The starting design was an antibody Fv modelled against a c-type cytochrome from Chengkuizengella, possibly just one domain of that protein.

Target: MSKMKKVFIIISLITIFTTACGDNNNVSEENQTSTAVDKNSPAYEIYQQNGCISCHGTDLEGKMGSLTNLQDVGARLNEDEIKNTLLNGKTGTVMPAYGESLSEEDIDTLTSWLSENQ

Starting design: VH: QVQLVQSEAEVKKPGSSVKVSCKASGGTKVRQIASWVRQAPGQGLEWMGGIYTSYDLPNYAQKFQGRVTITADKSTSTAYMELSSLRSEDTAVYYCARVAHTKRRGGKNYTYYWGQGTLVTVSS VL: DIQMTQSPSSLSASVGDRVTITCRASQSIMHFLNWYQQKPGKAPKLLIYAASNLESGVPSRFSGSGSGTDFTLTISSLQPEDFATYYCQQKVNGPKTFGQGTKVEIK

Modelled complex:
């Protein structure tokens, strides 16, 4: 296992993230795609700093099955749906609401960035 | 410094409506999320709903769905909560709460502000 | 809606006591929990955000812990100004529900 996985497991083994992200180990063939995540972008900084990696992965591959994979989220959801999910989360799931903790600018930056993932 | 001032106390009859205002001052560049929380006499806090003012996206507690309408007027920095079909159990202090963000990286970059509360008394 | 249950509903304590208040969620809310203090006739005041982070200007005798469904607010040495009612609130998603409150009274 990679050193990055051990770091995530340690953070997730603070028990919050493992429990919060559900119990499915994701195995996604989408992780083999040519999708190169720009980890220097302002959007990725917001994504990383707000703990999105624990459920959605370092490369947006998803850690809880295909529903947490964000590499093609723009093909499944339009901008308004992505924004609403970021603002309000998904009731009945572990996807949290970020409407209070993220500014409008940061919400818009994440929304635009995620919508480009077709 | 951001301050929230709510409208004055009201006495209402059952079956009527009330509209409580919440005006923000001192923070015009700050993001406005308006939430409404009520507290009946001697009781706990109850979340009613909120609105993302820039997106005009309200969200309501299921208990109040259909009776509550939350709106905002960005030109006056004022949020409103309207509760219809009032009953005696709606007698409560109604608080507004708003969120403002800063441009700091890392850590918490937002602050909560609370209004002074508005007493609404529903009696026949 | 996610139900939040606080324990105890009230307690009596002396200045200098260690006070512990618990909050339980009906489903996982991860770390998306706030603690508030409310004095009579006043609006609530945020003490702890995201389960364990101290709000600016709040004394360090206040601390929060927990994740998932079980959370604790601790006052390490109770002061005269700490006699108040304390509330937890989950902010994970959906309606942002409060616990029923815990009144801390002078013994």
């Amino acid at each position: 296992m990679s050193k990055m996985k051990k770091v995530f497991i340690i953070i997730s083994l603070i028990t919050i993230f493992t429990t919060a992200c559900g119990d499915n180990n994701n195995v996604s063939e989408e992780n083999q795609t040519s999708t190169a995540v720009d980890k220097n972008s302002p959007a990725y900084e917001i994504y990383q700093q707000n703990g999105c990696i624990s459920c959605h992965g370092t490369d947006l591959e998803g850690k809880m099955g295909s529903l947490t994979n964000l590499q093609d989220v723009g093909a499944r959801l339009n901008e308004d749906e992505i924004k609403n999910t970021l603002l309000n989360g998904k009731t009945g799931t572990v996807m949290p609401a970020y409407g209070e903790s993220l500014s409008e600018e940061d919400i818009d930056t994440l929304t635009s960035w995620l919508s480009e993932n077709q | 410094q951001v301050q929230l001032v709510q409208s004055e106390a009201e006495v209402k009859k059952p079956g009527s409506s009330v509209k409580v205002s919440c005006k923000a001052s001192g923070g015009t560049k700050v993001r406005q999320i308006a939430s409404w929380v009520r507290q009946a006499p001697g009781q706990g806090l109850e979340w009613m709903g909120g609105i993302y003012t820039s997106y005009d996206l309200p969200n309501y507690a299921q208990k109040f769905q259909g009776r509550v309408t939350i709106t905002a007027d960005k030109s006056t920095s004022t949020a409103y909560m309207e509760l219809s079909s009032l009953r005696s159990e709606d007698t409560a202090v109604y608080y507004c709460a708003r969120v403002a963000h800063t441009k700091r990286r890392g850590g918490k970059n937002y602050t909560y502000y609370w209004g002074q509360g508005t007493l609404v008394t529903v009696s026949s | 809606d996610i139900q939040m249950t606080q324990s105890p509903s009230s307690l009596s304590a002396s200045v200098g006591d260690r006070v512990t208040i618990t909050c339980r969620a009906s489903q996982s809310i991860m770390h998306f929990l706030n603690w508030y203090q409310q004095k009579p006739g006043k609006a609530p005041k945020l003490l702890i955000y995201a389960a364990s982070n101290l709000e600016s200007g709040v004394p360090s005798r206040f601390s929060g812990s927990g994740s998932g469904t079980d959370f604790t607010l601790t006052i390490s040495s109770l002061q005269p100004e700490d006699f108040a009612t304390y509330y937890c609130q989950q902010k994970v998603n959906g309606p942002k529900t409060f616990g029923q409150g815990t009144k801390v009274e002078i013994k």

Numbering runs sequentially along each chain, not by an antibody scheme. However plausible, all structures and binding effects here were computed, not measured.

The light chain lay along the target loop around Pro96, while heavy-chain Tyr52 and Tyr55 rested on the target's helical Leu87. Both chains met at target Glu100, which formed a salt bridge with light-chain Lys91.

## Mutant 1: proline in CDR-H2

This mutant put proline in place of heavy-chain Tyr55, leucine for Arg105 and phenylalanine for Tyr110, plus isoleucine for light-chain Lys91. For predicted binding, the swaps were severely detrimental.

No reliable pose emerged. Proline cannot reproduce the tyrosine's hydrogen bonds, nor isoleucine the salt bridge to target Glu100, but neither swap was isolated.

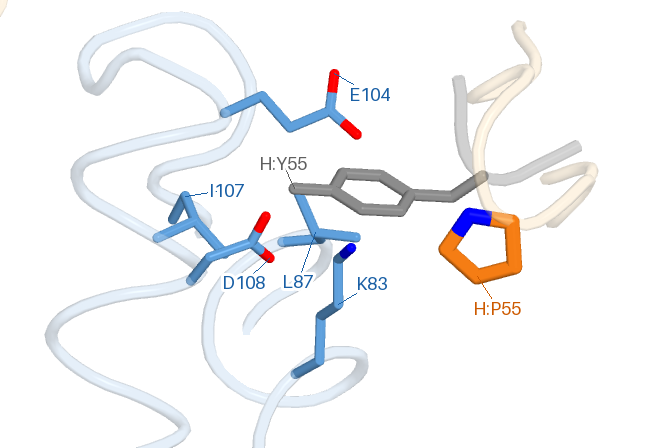
Proline in place of heavy-chain Tyr55 near target Leu87 and Asp108, with the old side chain gray, the new orange and target residues blue. Here and below, any dashes link polar atoms that lie close in one sampled model; the discussion ignores those that don't recur across predictions.

## Mutant 2: two hydroxyls

The heavy chain took leucine in place of Arg31, phenylalanine for both Tyr52 and Tyr55, and proline for Asn109. In the model, it looked neither better nor worse than the working design, still the starting sequence.

Both rings gave up their hydrogen bonds but stayed against target Leu87, and the proline settled against target Ser101. Packing may have mattered more than the hydroxyls here.

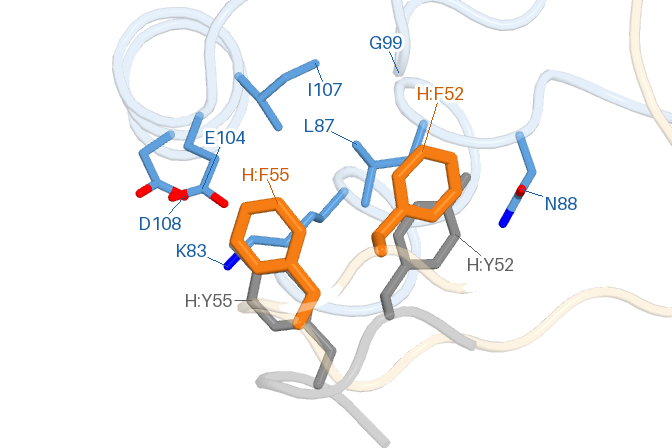
Phenylalanines in place of heavy-chain Tyr52 and Tyr55, with target Leu87, Asn88 and Asp108.

## Mutant 3: branching in CDR-L1

Serine went in place of heavy-chain Thr28, asparagine replaced heavy-chain Arg105, and isoleucine replaced light-chain Met30. Predicted binding moved neither up nor down, and the working design stood.

Neither heavy-chain residue had much contact to lose. The isoleucine kept methionine's hydrophobic contact with target Val94, though not with Pro96.

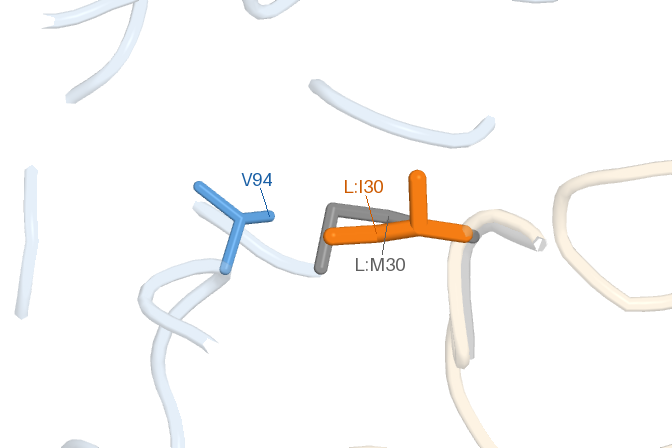
Isoleucine in place of light-chain Met30 beside target Val94, with the old binder laid onto the new pose.

## Mutant 4: CDR-H2 and CDR-L3

The heavy chain took phenylalanine in place of Tyr52 and isoleucine for Leu57; the light chain took isoleucine for Lys91 and lysine for Gly94. Modelled binding was greatly impaired.

The complex could not be placed with confidence. Mutant 1 had also removed light-chain Lys91, casting suspicion on the loss of its charge pairing with target Glu100.

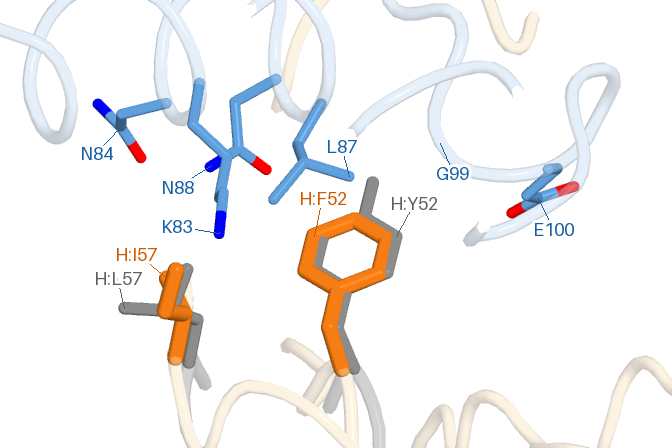
Phenylalanine and isoleucine in place of heavy-chain Tyr52 and Leu57, near target Leu87 and Asn88.

## Mutant 5: hydrophobic side chains

Serine went in place of heavy-chain Arg31, with phenylalanine for Tyr55 and glutamate for Tyr112, plus isoleucine for light-chain Val92. As far as predicted binding went, this was beneficial, and it became the working design.

The longer isoleucine reached target Val94 while keeping Pro96 and the backbone hydrogen bond to Ala97. The phenylalanine traded hydrogen bonds for packing on target Ile107 and Asp108. Together these may have outweighed the lost bond from heavy-chain Tyr112 to target Glu100.

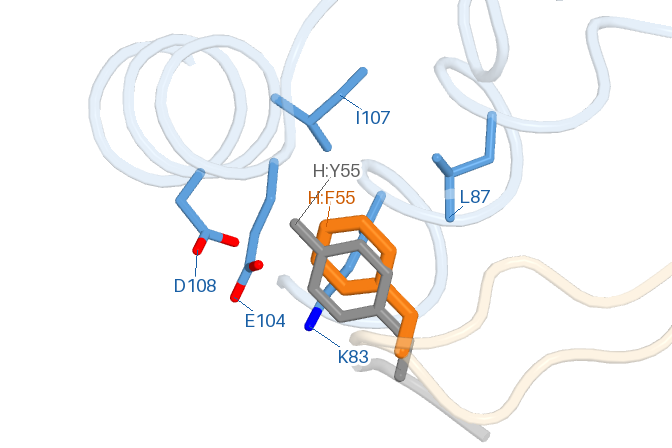
Phenylalanine in place of heavy-chain Tyr55, among target Lys83, Leu87 and Ile107.

## Mutant 6: valines and a histidine

The swaps were valine in place of heavy-chain Ile33 and, in the light chain, lysine for Ser52, valine for Ile92 and histidine for Asn93. The mutant was predicted to be a worse binder than the working design.

Light-chain Val92 fell short of target Val94. Light-chain Asn93 had hydrogen-bonded to the backbone of target Lys90, Thr93 and Met95, whereas histidine kept only the Thr93 bond, suggesting a poorer fit along this loop.

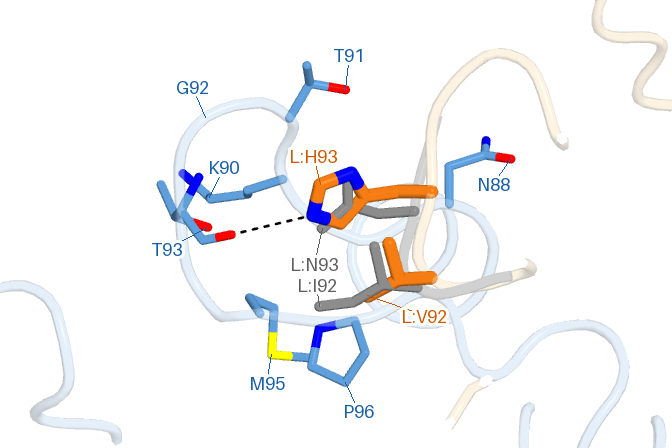
Histidine and valine in place of light-chain Asn93 and Ile92, along target Lys90 through Pro96.

## Mutant 7: ring sizes

The heavy chain took tryptophan in place of Tyr52 and phenylalanine for Tyr110; the light chain took leucine for Phe32 and glutamine for Gly94. Computed binding moved sharply downward.

Without a trustworthy pose, the cause stayed uncertain. Tryptophan may have crowded target Leu87, or leucine may have been a poor substitute for the ring against target Pro96.

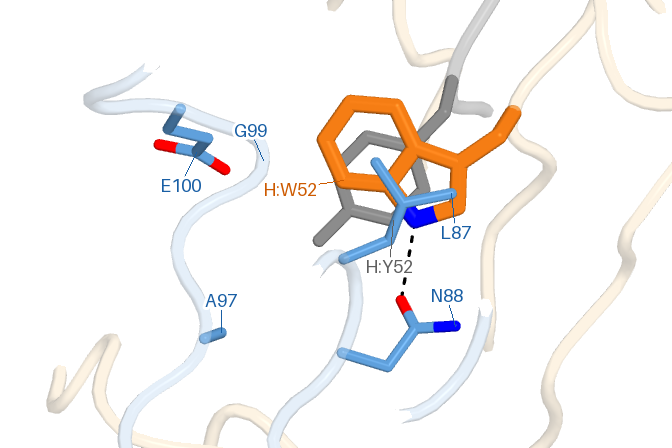
Tryptophan in place of heavy-chain Tyr52, near target Leu87, Asn88 and Gly99.

## Mutant 8: moving charges

Arginine went in place of heavy-chain Ser54, with threonine for His101 and asparagine for Lys108, plus phenylalanine for light-chain Ile92. Predicted binding improved, and all four swaps were carried forward.

The pose shifted. The arginine formed a salt bridge with target Asp108, and heavy-chain Lys103 gained one with target Asp106, so matching this acidic helix plausibly helped. The asparagine bonded to the backbone of target Ser101, while the threonine and phenylalanine kept most of their predecessors' contacts.

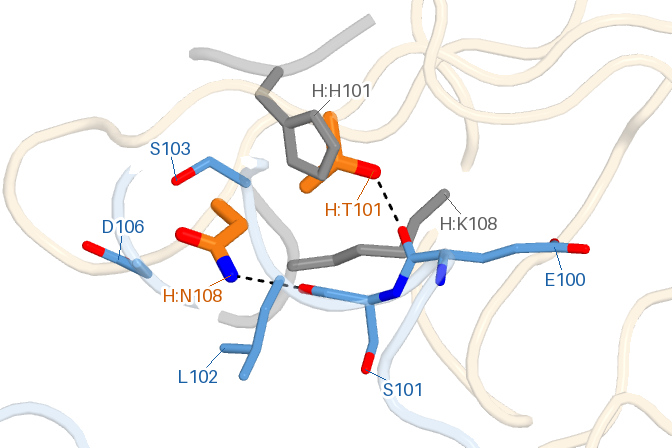
Threonine and asparagine in place of heavy-chain His101 and Lys108, beside target Glu100 through Ser103.

## Mutant 9: three heavy-chain loops

The heavy chain took phenylalanine in place of Ile33, tyrosine for Phe55 and arginine for Lys103. For modelled binding, the set was beneficial, making this the working design.

The restored tyrosine hydrogen-bonded to target Asp108 and the Glu104 backbone, and neighbouring heavy-chain Arg54 added salt bridges to target Glu104 and Glu105. The other swaps kept their existing partners. The richer polar network may explain the gain.

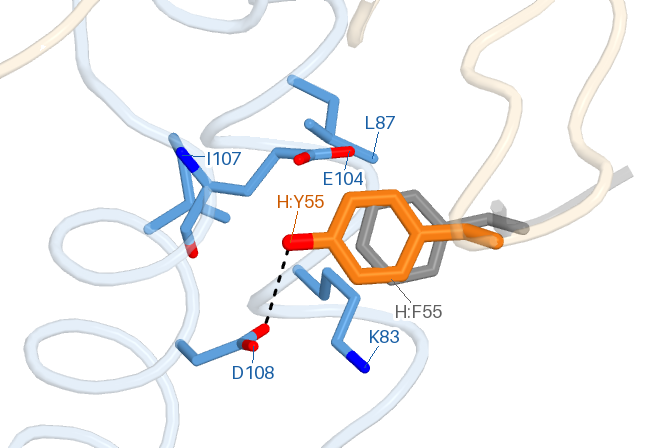
Tyrosine in place of heavy-chain Phe55, with target Leu87, Glu104 and Asp108.

## Mutant 10: aspartate in CDR-H1

Aspartate went in place of heavy-chain Gln32, with valine for Leu57 and asparagine for Thr111, plus serine for light-chain Met30. In the model, this looked like a far worse binder than the working design.

The glutamine had hydrogen-bonded to the backbone of target Gly99 and Leu102. The shorter aspartate lost both bonds and brought a probably unwelcome negative charge near target Glu104. Hydrogen bonds to target Asn88 also disappeared.

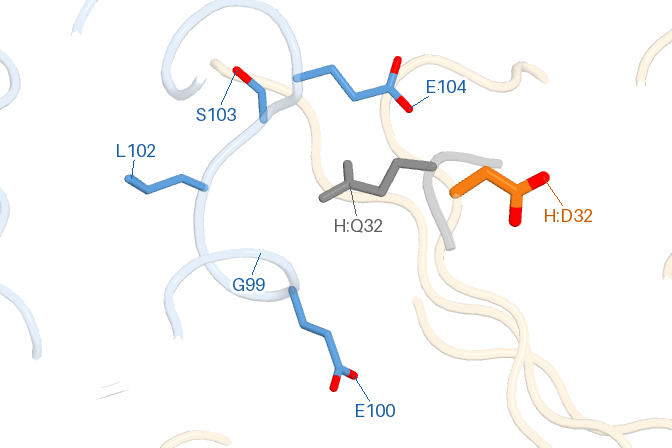
Aspartate in place of heavy-chain Gln32, near target Gly99, Leu102 and Glu104.

## Mutant 11: trading polarity

This mutant had phenylalanine in place of heavy-chain Tyr55, isoleucine for heavy-chain Arg103 and asparagine for light-chain Phe32. Predicted binding fell steeply.

Isoleucine gave up the salt bridge to target Asp106, and asparagine lost the ring's packing against target Pro96 and Tyr98. These seemed likelier causes than heavy-chain Phe55, which earlier designs had accommodated.

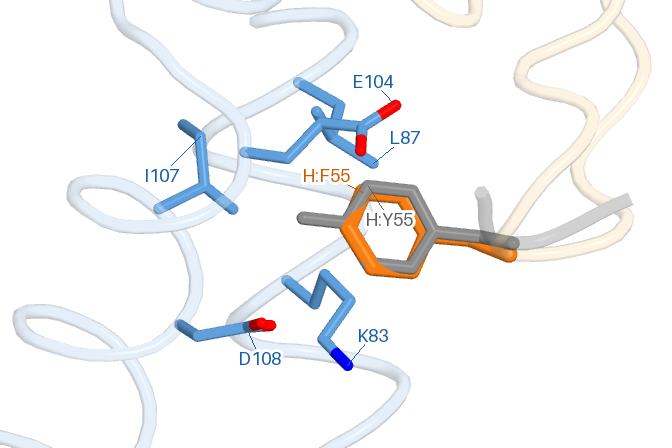
Phenylalanine in place of heavy-chain Tyr55, beside target Lys83, Leu87 and Ile107.

## Mutant 12: one tyrosine out, another in

The heavy chain took alanine in place of Ser31 and glycine for Tyr110; the light chain took serine for Gln27 and tyrosine for Phe92. Computed binding was badly impaired.

The new tyrosine kept the old contacts and added a hydrogen bond to the backbone of target Val94. Glycine, however, removed a ring from target Glu100 and may have loosened CDR-H3. Bonds to target Asn88 and Glu105 were lost too.

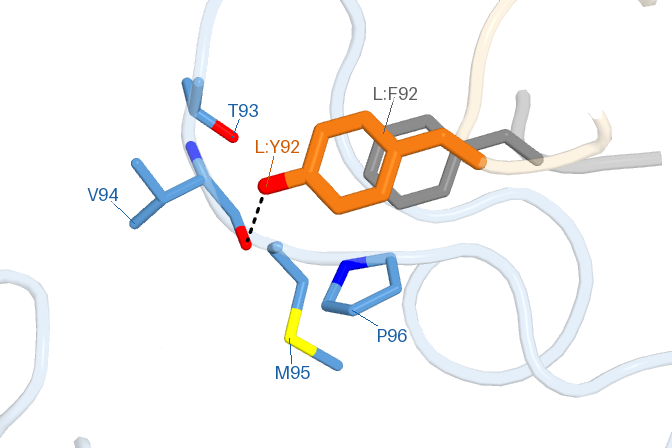
Tyrosine in place of light-chain Phe92, with target Val94 and Pro96.

## Mutant 13: two histidines

Leucine went in place of heavy-chain Ser31, with histidine for Tyr52 and serine for Tyr55, plus histidine for light-chain Asn93. For predicted binding, the swaps were neutral and were not kept.

Heavy-chain His52 preserved the packing on target Leu87 and the bond to Asn88. Light-chain His93 held the backbone of target Lys90 and Met95. The serine lost nearly all of tyrosine's interactions, and the contacts did not explain why that cost so little.

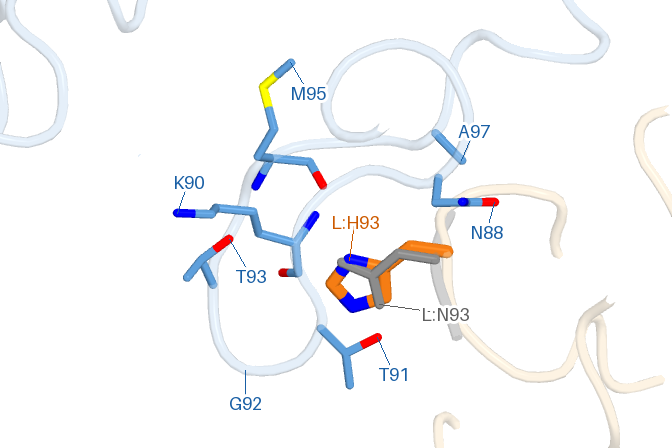
Histidine in place of light-chain Asn93, near target Lys90, Thr91 and Met95.

## Mutant 14: polar replacements

The heavy chain took tyrosine in place of Phe33 and asparagine for Arg103; the light chain took glutamate for Asn93 and histidine for Gly94. The mutant was predicted to bind about as well as the working design, which stayed.

The new asparagine replaced a salt bridge with hydrogen bonds to target Ser103 and Asp106. The glutamate exchanged the old backbone bonds for a bond to target Gly92. Perhaps in compensation, the histidine bonded to target Asn88 and light-chain Lys96 paired with target Glu100.

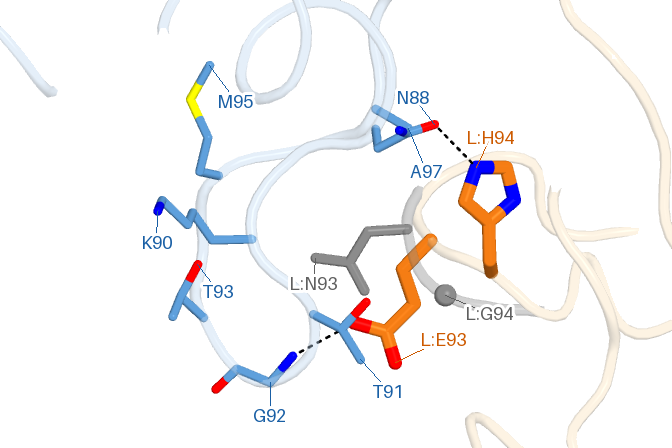
Glutamate and histidine in place of light-chain Asn93 and Gly94, near target Asn88, Thr91 and Gly92.

## What this target wants

Mutant 9 was the best design overall. It combined the swaps of mutants 5, 8 and 9 and was predicted to bind far better than the start.

Final design: VH: QVQLVQSEAEVKKPGSSVKVSCKASGGTKVSQFASWVRQAPGQGLEWMGGIYTRYDLPNYAQKFQGRVTITADKSTSTAYMELSSLRSEDTAVYYCARVATTRRRGGNNYTEYWGQGTLVTVSS VL: DIQMTQSPSSLSASVGDRVTITCRASQSIMHFLNWYQQKPGKAPKLLIYAASNLESGVPSRFSGSGSGTDFTLTISSLQPEDFATYYCQQKFNGPKTFGQGTKVEIK

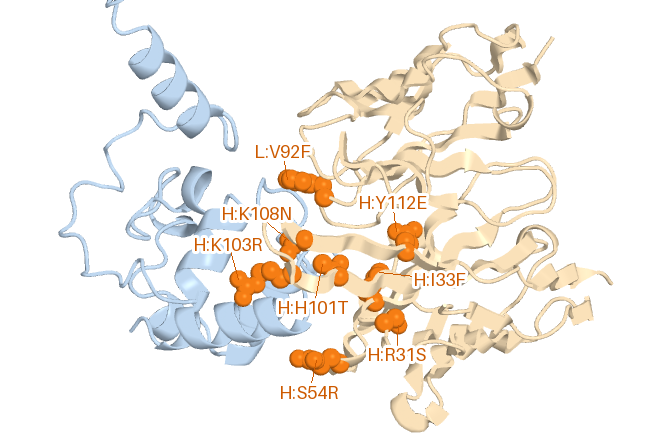
The final complex, with the target pale blue, the binder pale orange and side chains that differ from the start as orange spheres.

Because swaps always came in groups, single-position lessons remain inferences. In the heavy chain, the predictions favored positive charges at 54 and 103 facing the target's acidic helix, though a hydrogen-bonding asparagine also served at 103. They favored Gln32 against the target backbone, a modest ring at 52 on target Leu87, and Tyr110 on target Glu100. Position 55 was more forgiving, with tyrosine in the best design.

In the light chain, they favored Phe32 and a large hydrophobic residue at 92 around target Pro96, Lys91 opposite target Glu100, and a side chain at 93 able to hydrogen-bond to the target backbone.

The swaps to avoid, on these predictions, are heavy-chain aspartate at 32, tryptophan at 52, proline at 55, isoleucine at 103 and glycine or phenylalanine at 110, along with those that strip light-chain Phe32 of its ring or light-chain Lys91 of its charge.